The target is an ArnR1-like winged helix-turn-helix domain-containing protein from Nitrososphaeria.

Target sequence: MDDFNFANKDVQYLADRLLNKLYIESKGDEWISIPIVPLYNKILEQTTEPPDDLLKKHVLQCLAGEGFIEIDHALEEIHITYEGKRYLNKVPSLS

Starting minibinder sequence: MSEEEKFLKERVDKTLNVMEEEESVDVKTFGRHLQRILHYLEKIGDKEYVRKVIERLKKLLEKYKKINTPDAREMAKQIEKAIEELEKMLQ

Predicted starting complex, target first:
């Protein structure tokens, strides 16, 4: 019996993909902030049923809560943290 | 001009636009925006563009000098410091 609901799998999957794309776009520079909407557009390009806005926001909150990103609400941009880079090194399926 | 240079200039322009348009950014966020701009300009290495940003910051400085609050005075000091750092980049 799978104890996960589909939303939990979507959250983890989307978070990993977003964080990895953020790392690639910023080239790992923690000072470079990247616009959220274009990042999501790029990782969701070939998604047949894109996540709704609530799920997208929840993913960002989870990444920020783990300390993997910081969110600039005025610019609607995010940047990766040292901890976010450490996490990515431990997720081999994304490399 | 490289794709990275174009990207970073876009980030500087966007950040400056927000700072010029927004009236209610707190001092901490304002300082972060300035430090990010300095970081981007150092990576770009385009002295002509640095001069353009200095002129925009001078206009922003005049705006904050007219506002008589502790926060505006602190923001003005931060702008002055940022301009000094950028002028060093031109040397």
């Amino acid at each position: 019996m799978d104890d996960f609901n589909f939303a939990n799998k979507d959250v983890q999957y989307l978070a990993d993909r977003l964080l990895n794309k953020l790392y690639i776009e910023s080239k790992g520079d923690e000072w470079i902030s990247i616009p959220i909407v274009p990042l999501y557009n790029k990782i969701l390009e070939q998604t047949t049923e894109p996540p709704d806005d609530l799920l997208k926001k929840h993913v960002l909150q989870c990444l920020a809560g783990e300390g993997f990103i910081e969110i600039d609400h005025a610019l609607e941009e995010i940047h990766i943290t040292y901890e976010g880079k450490r996490y990515l090194n431990k997720v081999p399926s994304l490399s | 001009m490289s794709e990275e240079e174009k990207f970073l200039k876009e980030r500087v322009d966007k950040t400056l636009n927000v700072m010029e348009e927004e009236e209610s950014v707190d001092v901490k966020t304002f300082g972060r925006h300035l430090q990010r701009i300095l970081h981007y300009l150092e990576k770009i290495g385009d002295k002509e563009y640095v001069r353009k940003v200095i002129e925009r910051l001078k206009k922003l400085l005049e705006k904050y000098k007219k506002i008589n609050t502790p926060d505006a005075r602190e923001m003005a000091k931060q702008i002055e410091k940022a301009i000094e750092e950028l002028e060093k980049m031109l040397q």

All structures and outcomes described here are computed predictions, not experimental measurements.

## Variant 1: Val18Ile

Val18, on the binder's first helix, rests against target Leu75. Lengthening it to isoleucine is predicted to diminish binding, so the starting design remains the current lead. The variant cannot be placed reliably on the target. Since both side chains are hydrophobic and branched, the difficulty may be a lack of room for the extra carbon.

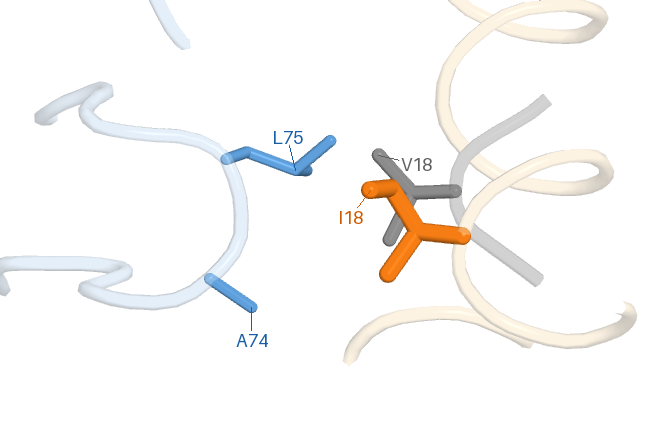
Val18Ile near target Ala74 and Leu75, with the old side chain in gray, the new one in orange and target residues in blue. In every panel, a dashed line is a polar contact in that particular model; the description keeps to bonds found in a majority of the models.

## Variant 2: Phe7His/Lys14Asp/Tyr40Ile

Binder Phe7 lies against target Ile34. Lys14 contacts target Leu75 and forms a salt bridge with Glu77, while Tyr40 covers target Ile32 and hydrogen-bonds to Ser33. The calculation strongly disfavors this combination and yields no dependable complex. Aspartate could repel target Glu77, but its effect cannot be separated from that of replacing the two aromatic residues.

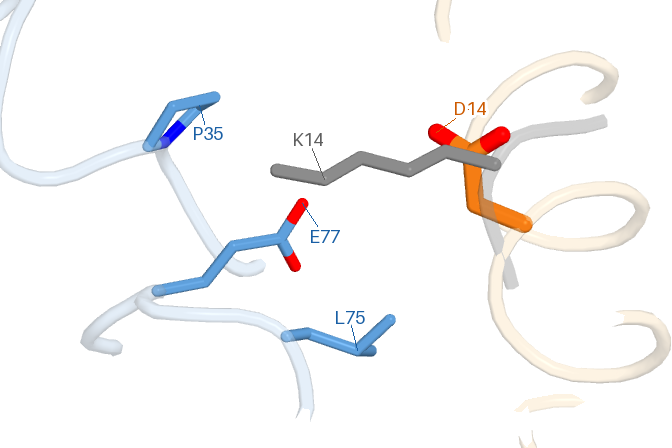
Lys14Asp with target Pro35, Leu75 and Glu77.

## Variant 3: Arg36Lys

On the binder's second helix, Arg36 hydrogen-bonds to the target's Trp31 backbone, touches its Ser33 and pairs with its Asp72. Lysine here is superior by the score, and the variant becomes the current lead.

Lys36 keeps the salt bridge and makes a hydrogen bond to target Ser33, whose side chain loses its bond to binder Tyr40. Elsewhere, binder Thr15 now meets target Leu75, and binder Arg32 reaches target Trp31 and the Glu30 backbone. The smaller charged group may let both helices settle more comfortably.

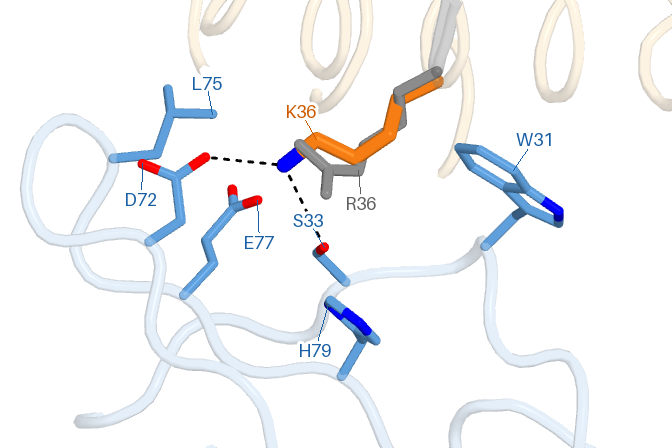
Arg36Lys among target Trp31, Ser33, Asp72 and Glu77.

## Variant 4: Arg11Leu

Binder Arg11 forms a salt bridge with target Glu77. Its replacement by leucine is disfavored by the calculation and is not kept. Leu11 only grazes target Ser33 and Glu77, which suggests that it gives up the charge pair without gaining useful packing in return.

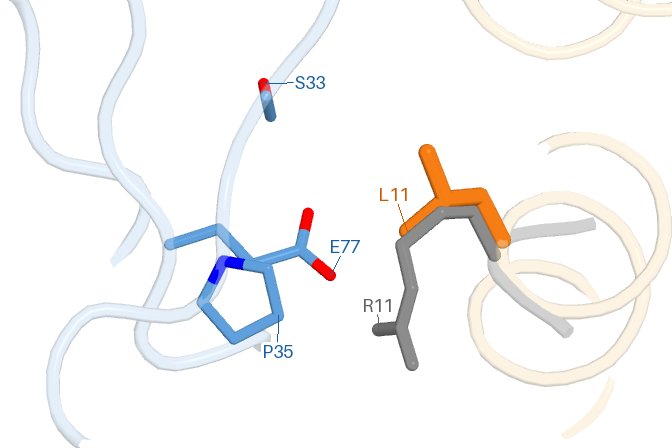
Arg11Leu beside target Ser33, Pro35 and Glu77.

## Variant 5: His39Asn

Binder His39 hydrogen-bonds to target Asp29 and lies against both Asp29 and Trp31. Asparagine is predicted to diminish binding sharply, leaving the current lead in place. No trustworthy arrangement of the complex emerges. An amide can also donate a hydrogen bond, so the reach and flat surface of the histidine ring probably matter here.

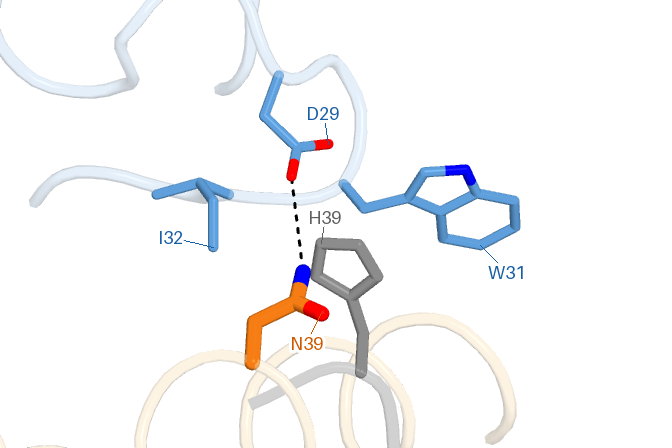
His39Asn with target Asp29, Trp31 and Ile32.

## Variant 6: Glu4Ile/Tyr40Leu/Lys43Leu

Binder Glu4 pairs with target Lys27. Binder Tyr40 and Lys43 both lean on target Ile32, and the tyrosine also bonds to the target's Ser33 backbone. With all three made aliphatic, the design is far inferior by the score and is dropped. Its position on the target is uncertain. Leucine cannot supply tyrosine's hydrogen bond, a plausible cost, although the other mutations may contribute.

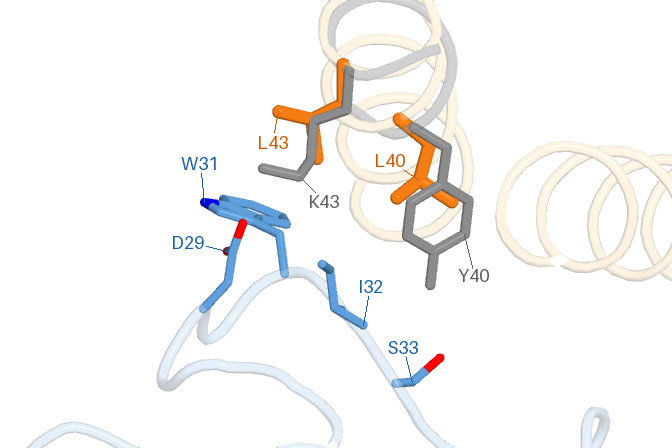
Tyr40Leu/Lys43Leu facing target Asp29, Trp31, Ile32 and Ser33.

## Variant 7: Thr15Asp

Binder Thr15 sits against target Leu75. The calculation heavily disfavors aspartate, so threonine stays. The modelled complex is too uncertain to show new contacts. A likely explanation is that a carboxylate pressed against leucine must shed water without finding a polar partner.

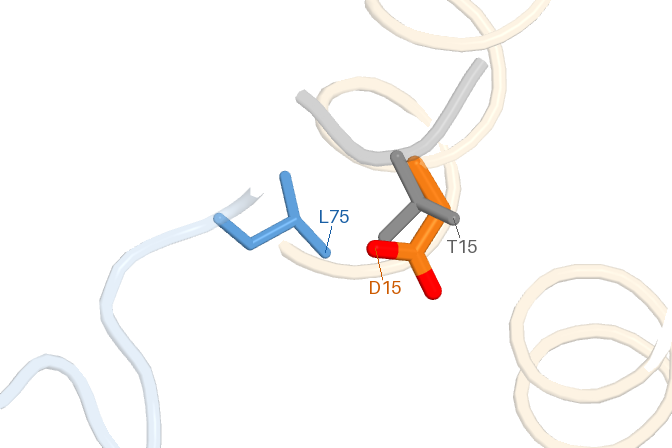
Thr15Asp next to target Leu75.

## Variant 8: Arg32Ser

In the current lead, Arg32 lies along target Trp31 and His79, hydrogen-bonding to His79 and the Glu30 backbone. Serine is about equal by the score and is not adopted. Ser32 makes no lasting contact with the target, while binder Lys43 gains a salt bridge to target Asp29. That gain may compensate, or the arginine's contacts may simply be worth little.

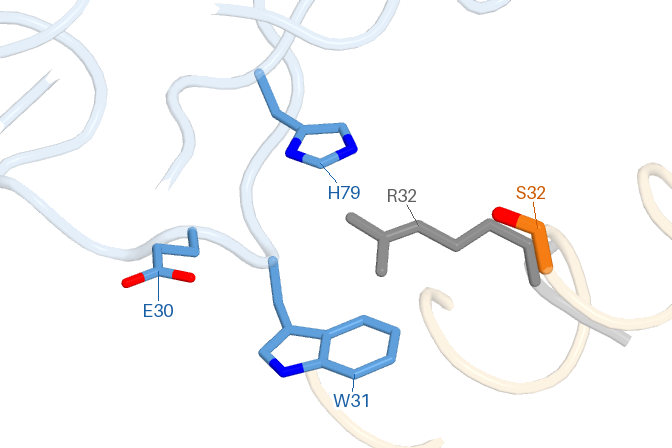
Arg32Ser with target Glu30, Trp31 and His79.

## Variant 9: Thr15Trp/Lys36His/Lys43His

Binder Thr15 touches target Leu75, Lys36 bonds to target Ser33 and Asp72, and Lys43 touches target Ile32. Putting rings at all three positions is predicted to diminish binding greatly, and the current lead stands. The variant finds no reliable docking arrangement. Crowding by tryptophan and loss of charge at position 36 are both possible causes, since histidine is mostly uncharged at neutral pH.

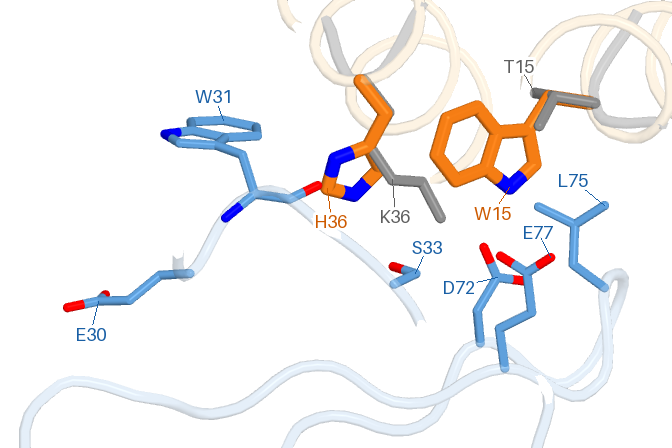
Thr15Trp/Lys36His laid onto the earlier design's pose, near target Trp31, Ser33, Asp72 and Leu75.

## Variant 10: Arg32Val

Valine replaces binder Arg32, which contacts target Glu30, Trp31 and His79. Predicted binding is essentially unchanged, and the current lead keeps arginine. Val32 merely brushes target Trp31. Taken with the serine result, this suggests that a position can look well connected yet contribute little.

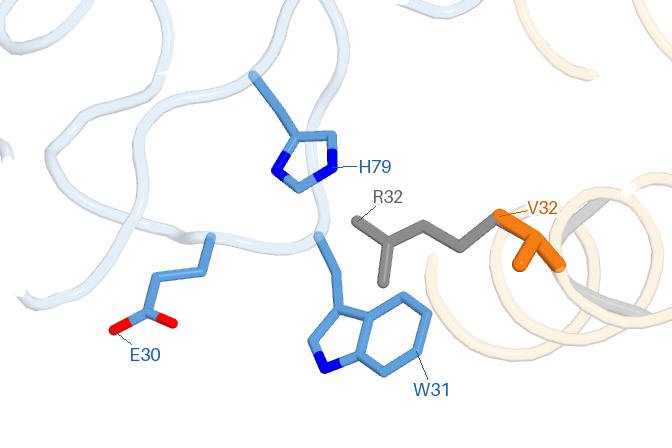
Arg32Val beside target Glu30, Trp31 and His79.

## Variant 11: Glu4Gln

Binder Glu4 forms a salt bridge with target Lys27, and glutamine keeps its shape without the charge. The calculation has no clear preference, so the mutation is not carried forward. Gln4 makes only glancing contact with target Lys27, and binder Lys14 loses its hydrogen bond to the target's Leu75 backbone. Neither original interaction appears essential.

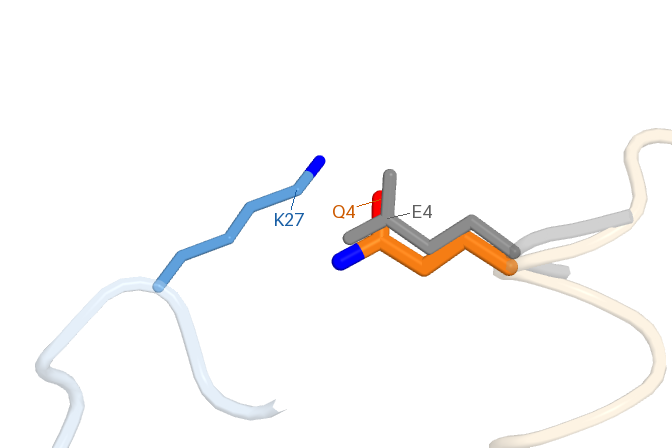
Glu4Gln opposite target Lys27.

## Variant 12: Arg11Ala/Gln35Glu/Tyr40Arg

Binder Arg11 pairs with target Glu77, Gln35 rests on target Trp31, and Tyr40 engages target Ile32 and the Ser33 backbone. By the score, this variant is greatly inferior, and it is discarded. Its contacts cannot be assigned with confidence. Losing Arg11 probably contributes, given the Arg11Leu result, but the share of each mutation is unknown.

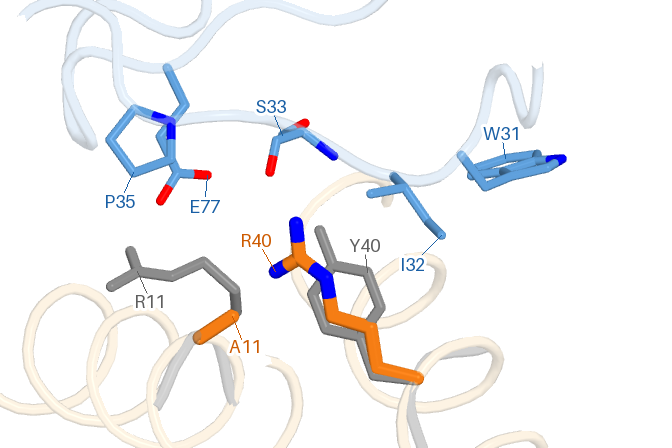
Arg11Ala/Tyr40Arg superimposed on the earlier design's pose, with target Ile32, Ser33, Pro35 and Glu77.

## Variant 13: Phe7Arg

The ring of binder Phe7 covers target Ile34 and Pro35. Arginine is strongly disfavored by the calculation, so phenylalanine is retained. No convincing bound structure results. This nonpolar patch presumably suits a hydrophobic ring much better than a flexible, charged side chain.

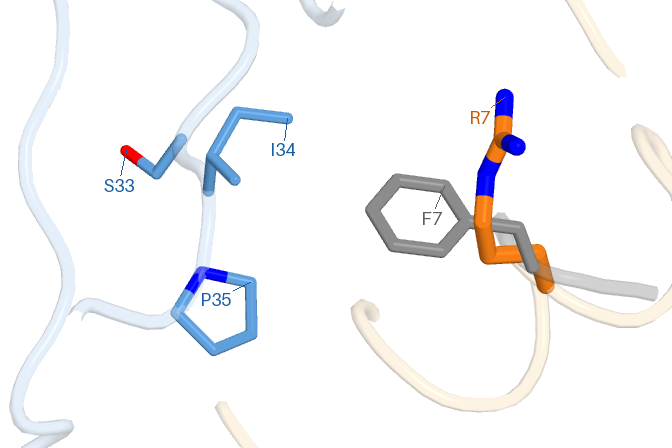
Phe7Arg near target Ser33, Ile34 and Pro35.

## Variant 14: Glu4Lys/Val18Ala/Lys43Leu

Binder Glu4 pairs with target Lys27, Val18 meets target Leu75, and Lys43 meets target Ile32. Together, the mutations are predicted to diminish binding, and none is kept. Leu43 preserves the packing on target Ile32, but Lys4 has no stable partner and Ala18 scarcely reaches target Leu75. Thinner packing at position 18 or like charges at position 4 could be responsible.

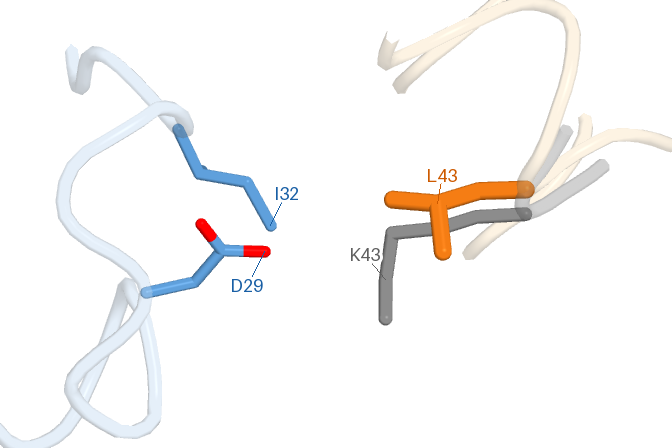
Lys43Leu with target Asp29 and Ile32.

## Variant 15: Glu4Met/Gln35Met/Leu86Ala

Binder Glu4 bridges to target Lys27 and Gln35 lies on target Trp31, whereas Leu86, on the binder's fourth helix, has no persistent target contact. The calculation favors this set, which joins Arg36Lys in the current lead.

Met4 packs against target Lys27, Met35 packs against target Trp31, and Ala86 remains out of steady contact. Hydrogen bonds from binder Lys14 to the target's Leu75 backbone and from binder Lys36 to target Ser33 disappear. Methionine may suit the tryptophan ring better than a polar amide does, but no variant isolates that mutation, and the contacts cannot explain any effect of Leu86Ala.

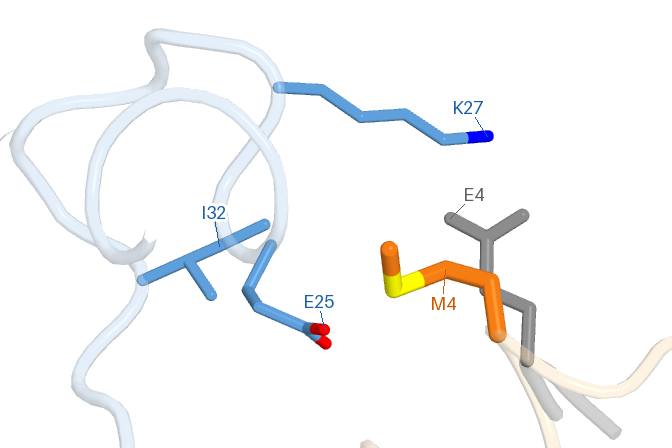
Glu4Met near target Glu25, Lys27 and Ile32.

## Variant 16: Lys14Leu/Lys36Tyr/Tyr40Met

In the current lead, Lys14 touches target Leu75, and Lys36 now pairs with target Glu77. Binder Tyr40 covers target Ile32 and bonds to the backbone of Trp31 and Ser33. The triple mutant is much inferior by the score and is set aside. Its binding geometry is unresolved. Losing the charge at position 36 and the hydroxyl at position 40 could remove important polar anchors, though Lys14Leu may also matter.

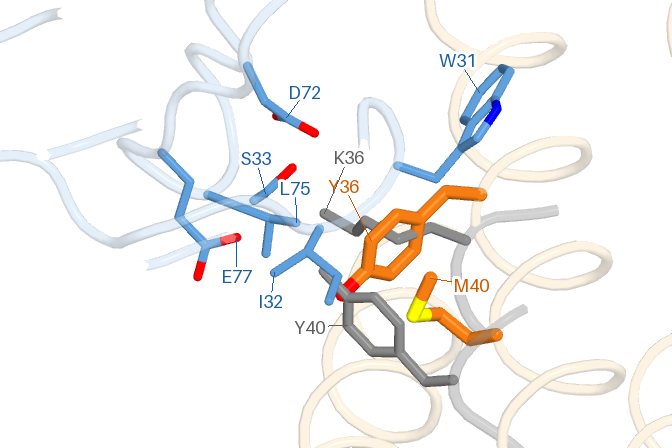
Lys36Tyr/Tyr40Met among target Trp31, Ile32, Ser33 and Glu77.

## Variant 17: His33Arg

Binder His33 hydrogen-bonds to target Asp72 and touches Leu75. Arginine is predicted to boost binding, and this variant becomes the current lead. Arg33 forms a salt bridge with target Asp72, while binder Met4 leaves target Lys27 and binder Tyr40 loses its bond to the target's Trp31 backbone. With binder Lys36 turned toward target Glu77, arginine plausibly supplies the positive partner that Asp72 lacks.

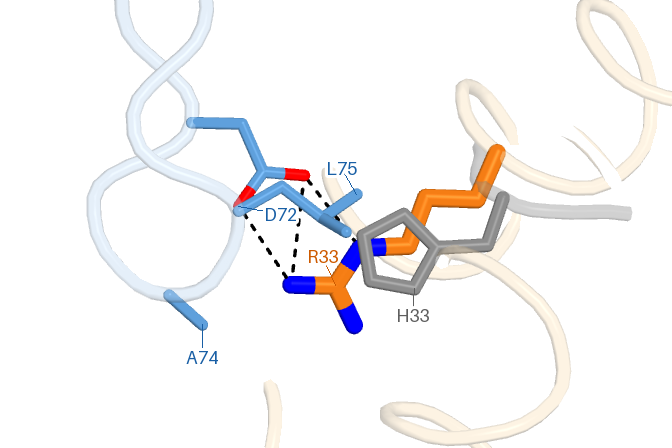
His33Arg with target Asp72, Ala74 and Leu75.

## Variant 18: Phe7Gln/Thr15Val/Lys36Tyr

Binder Phe7 lies over target Ile34 and Pro35, Thr15 touches target Leu75, and Lys36 pairs with target Glu77. This combination is disfavored by the calculation by a wide margin, so the current lead is unchanged.

Gln7 has no lasting target contact, while Val15 still meets target Leu75. Tyr36 packs among target Trp31, Ser33, Leu75 and His79, hydrogen-bonding to the histidine. Binder Lys14 gains bonds to target Glu77 and the Leu75 backbone, but binder Arg11 loses target Pro35 and Glu77. Binder Arg32 trades its bond to the target's Glu30 backbone for a salt bridge with Glu70. The new contacts apparently cannot repay the lost ones, although no single mutation can be blamed.

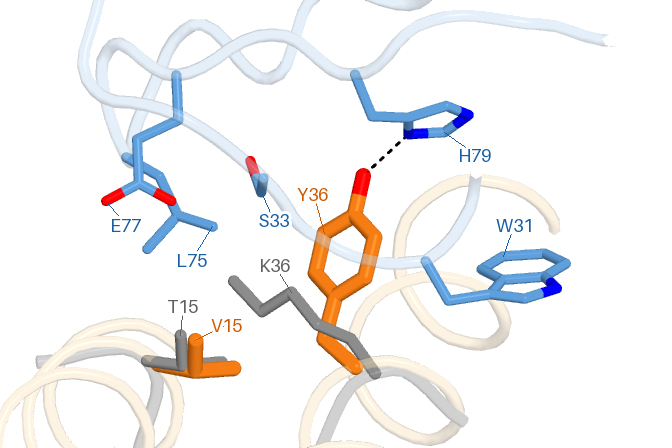
Thr15Val/Lys36Tyr near target Trp31, Ser33, Leu75, Glu77 and His79.

## What the predictions favor

The best design is variant 17, which carries Glu4Met/His33Arg/Gln35Met/Arg36Lys/Leu86Ala. It is far superior to the starting design by the score, and its interface is predicted with confidence.

Final sequence: MSEMEKFLKERVDKTLNVMEEEESVDVKTFGRRLMKILHYLEKIGDKEYVRKVIERLKKLLEKYKKINTPDAREMAKQIEKAIEEAEKMLQ

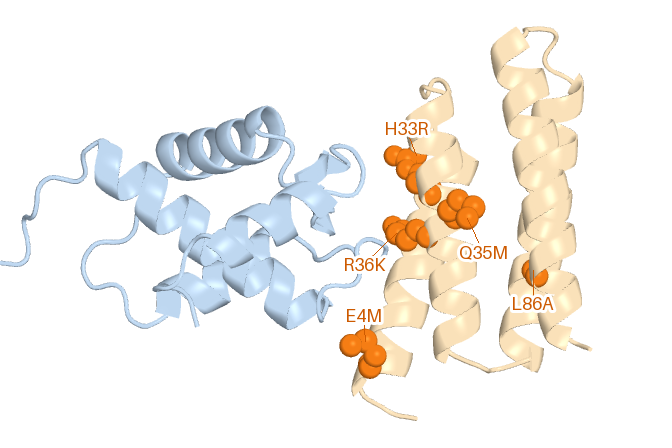
The whole final complex, with the target in pale blue, the binder in pale orange and side chains that differ from the start as orange spheres.

The predictions favor positive side chains facing the target's acidic strand residues: binder Arg11 and Lys36 toward Glu77, and binder Arg33 toward Asp72. Shape matters as well as charge, since lysine is preferred to arginine at position 36.

On the target's loops, they favor closely fitted packing. Binder Phe7 supplies a hydrophobic ring for target Ile34 and Pro35, while binder Lys14, Thr15 and Val18 surround target Leu75. Binder His39 offers a hydrogen bond to target Asp29 and a ring to Trp31. Binder Met35 against target Trp31 also appears useful, as does binder Tyr40 against target Ile32 and the Ser33 backbone, though the evidence for both comes only from combined mutations. Binder positions 4 and 32 are more forgiving.

The changes to avoid, by these predictions, are arginine at binder position 7 and aspartate at 15, which bring charge to nonpolar patches, along with extra bulk at 18, loss of the positive charge at 11 and loss of the ring at 39.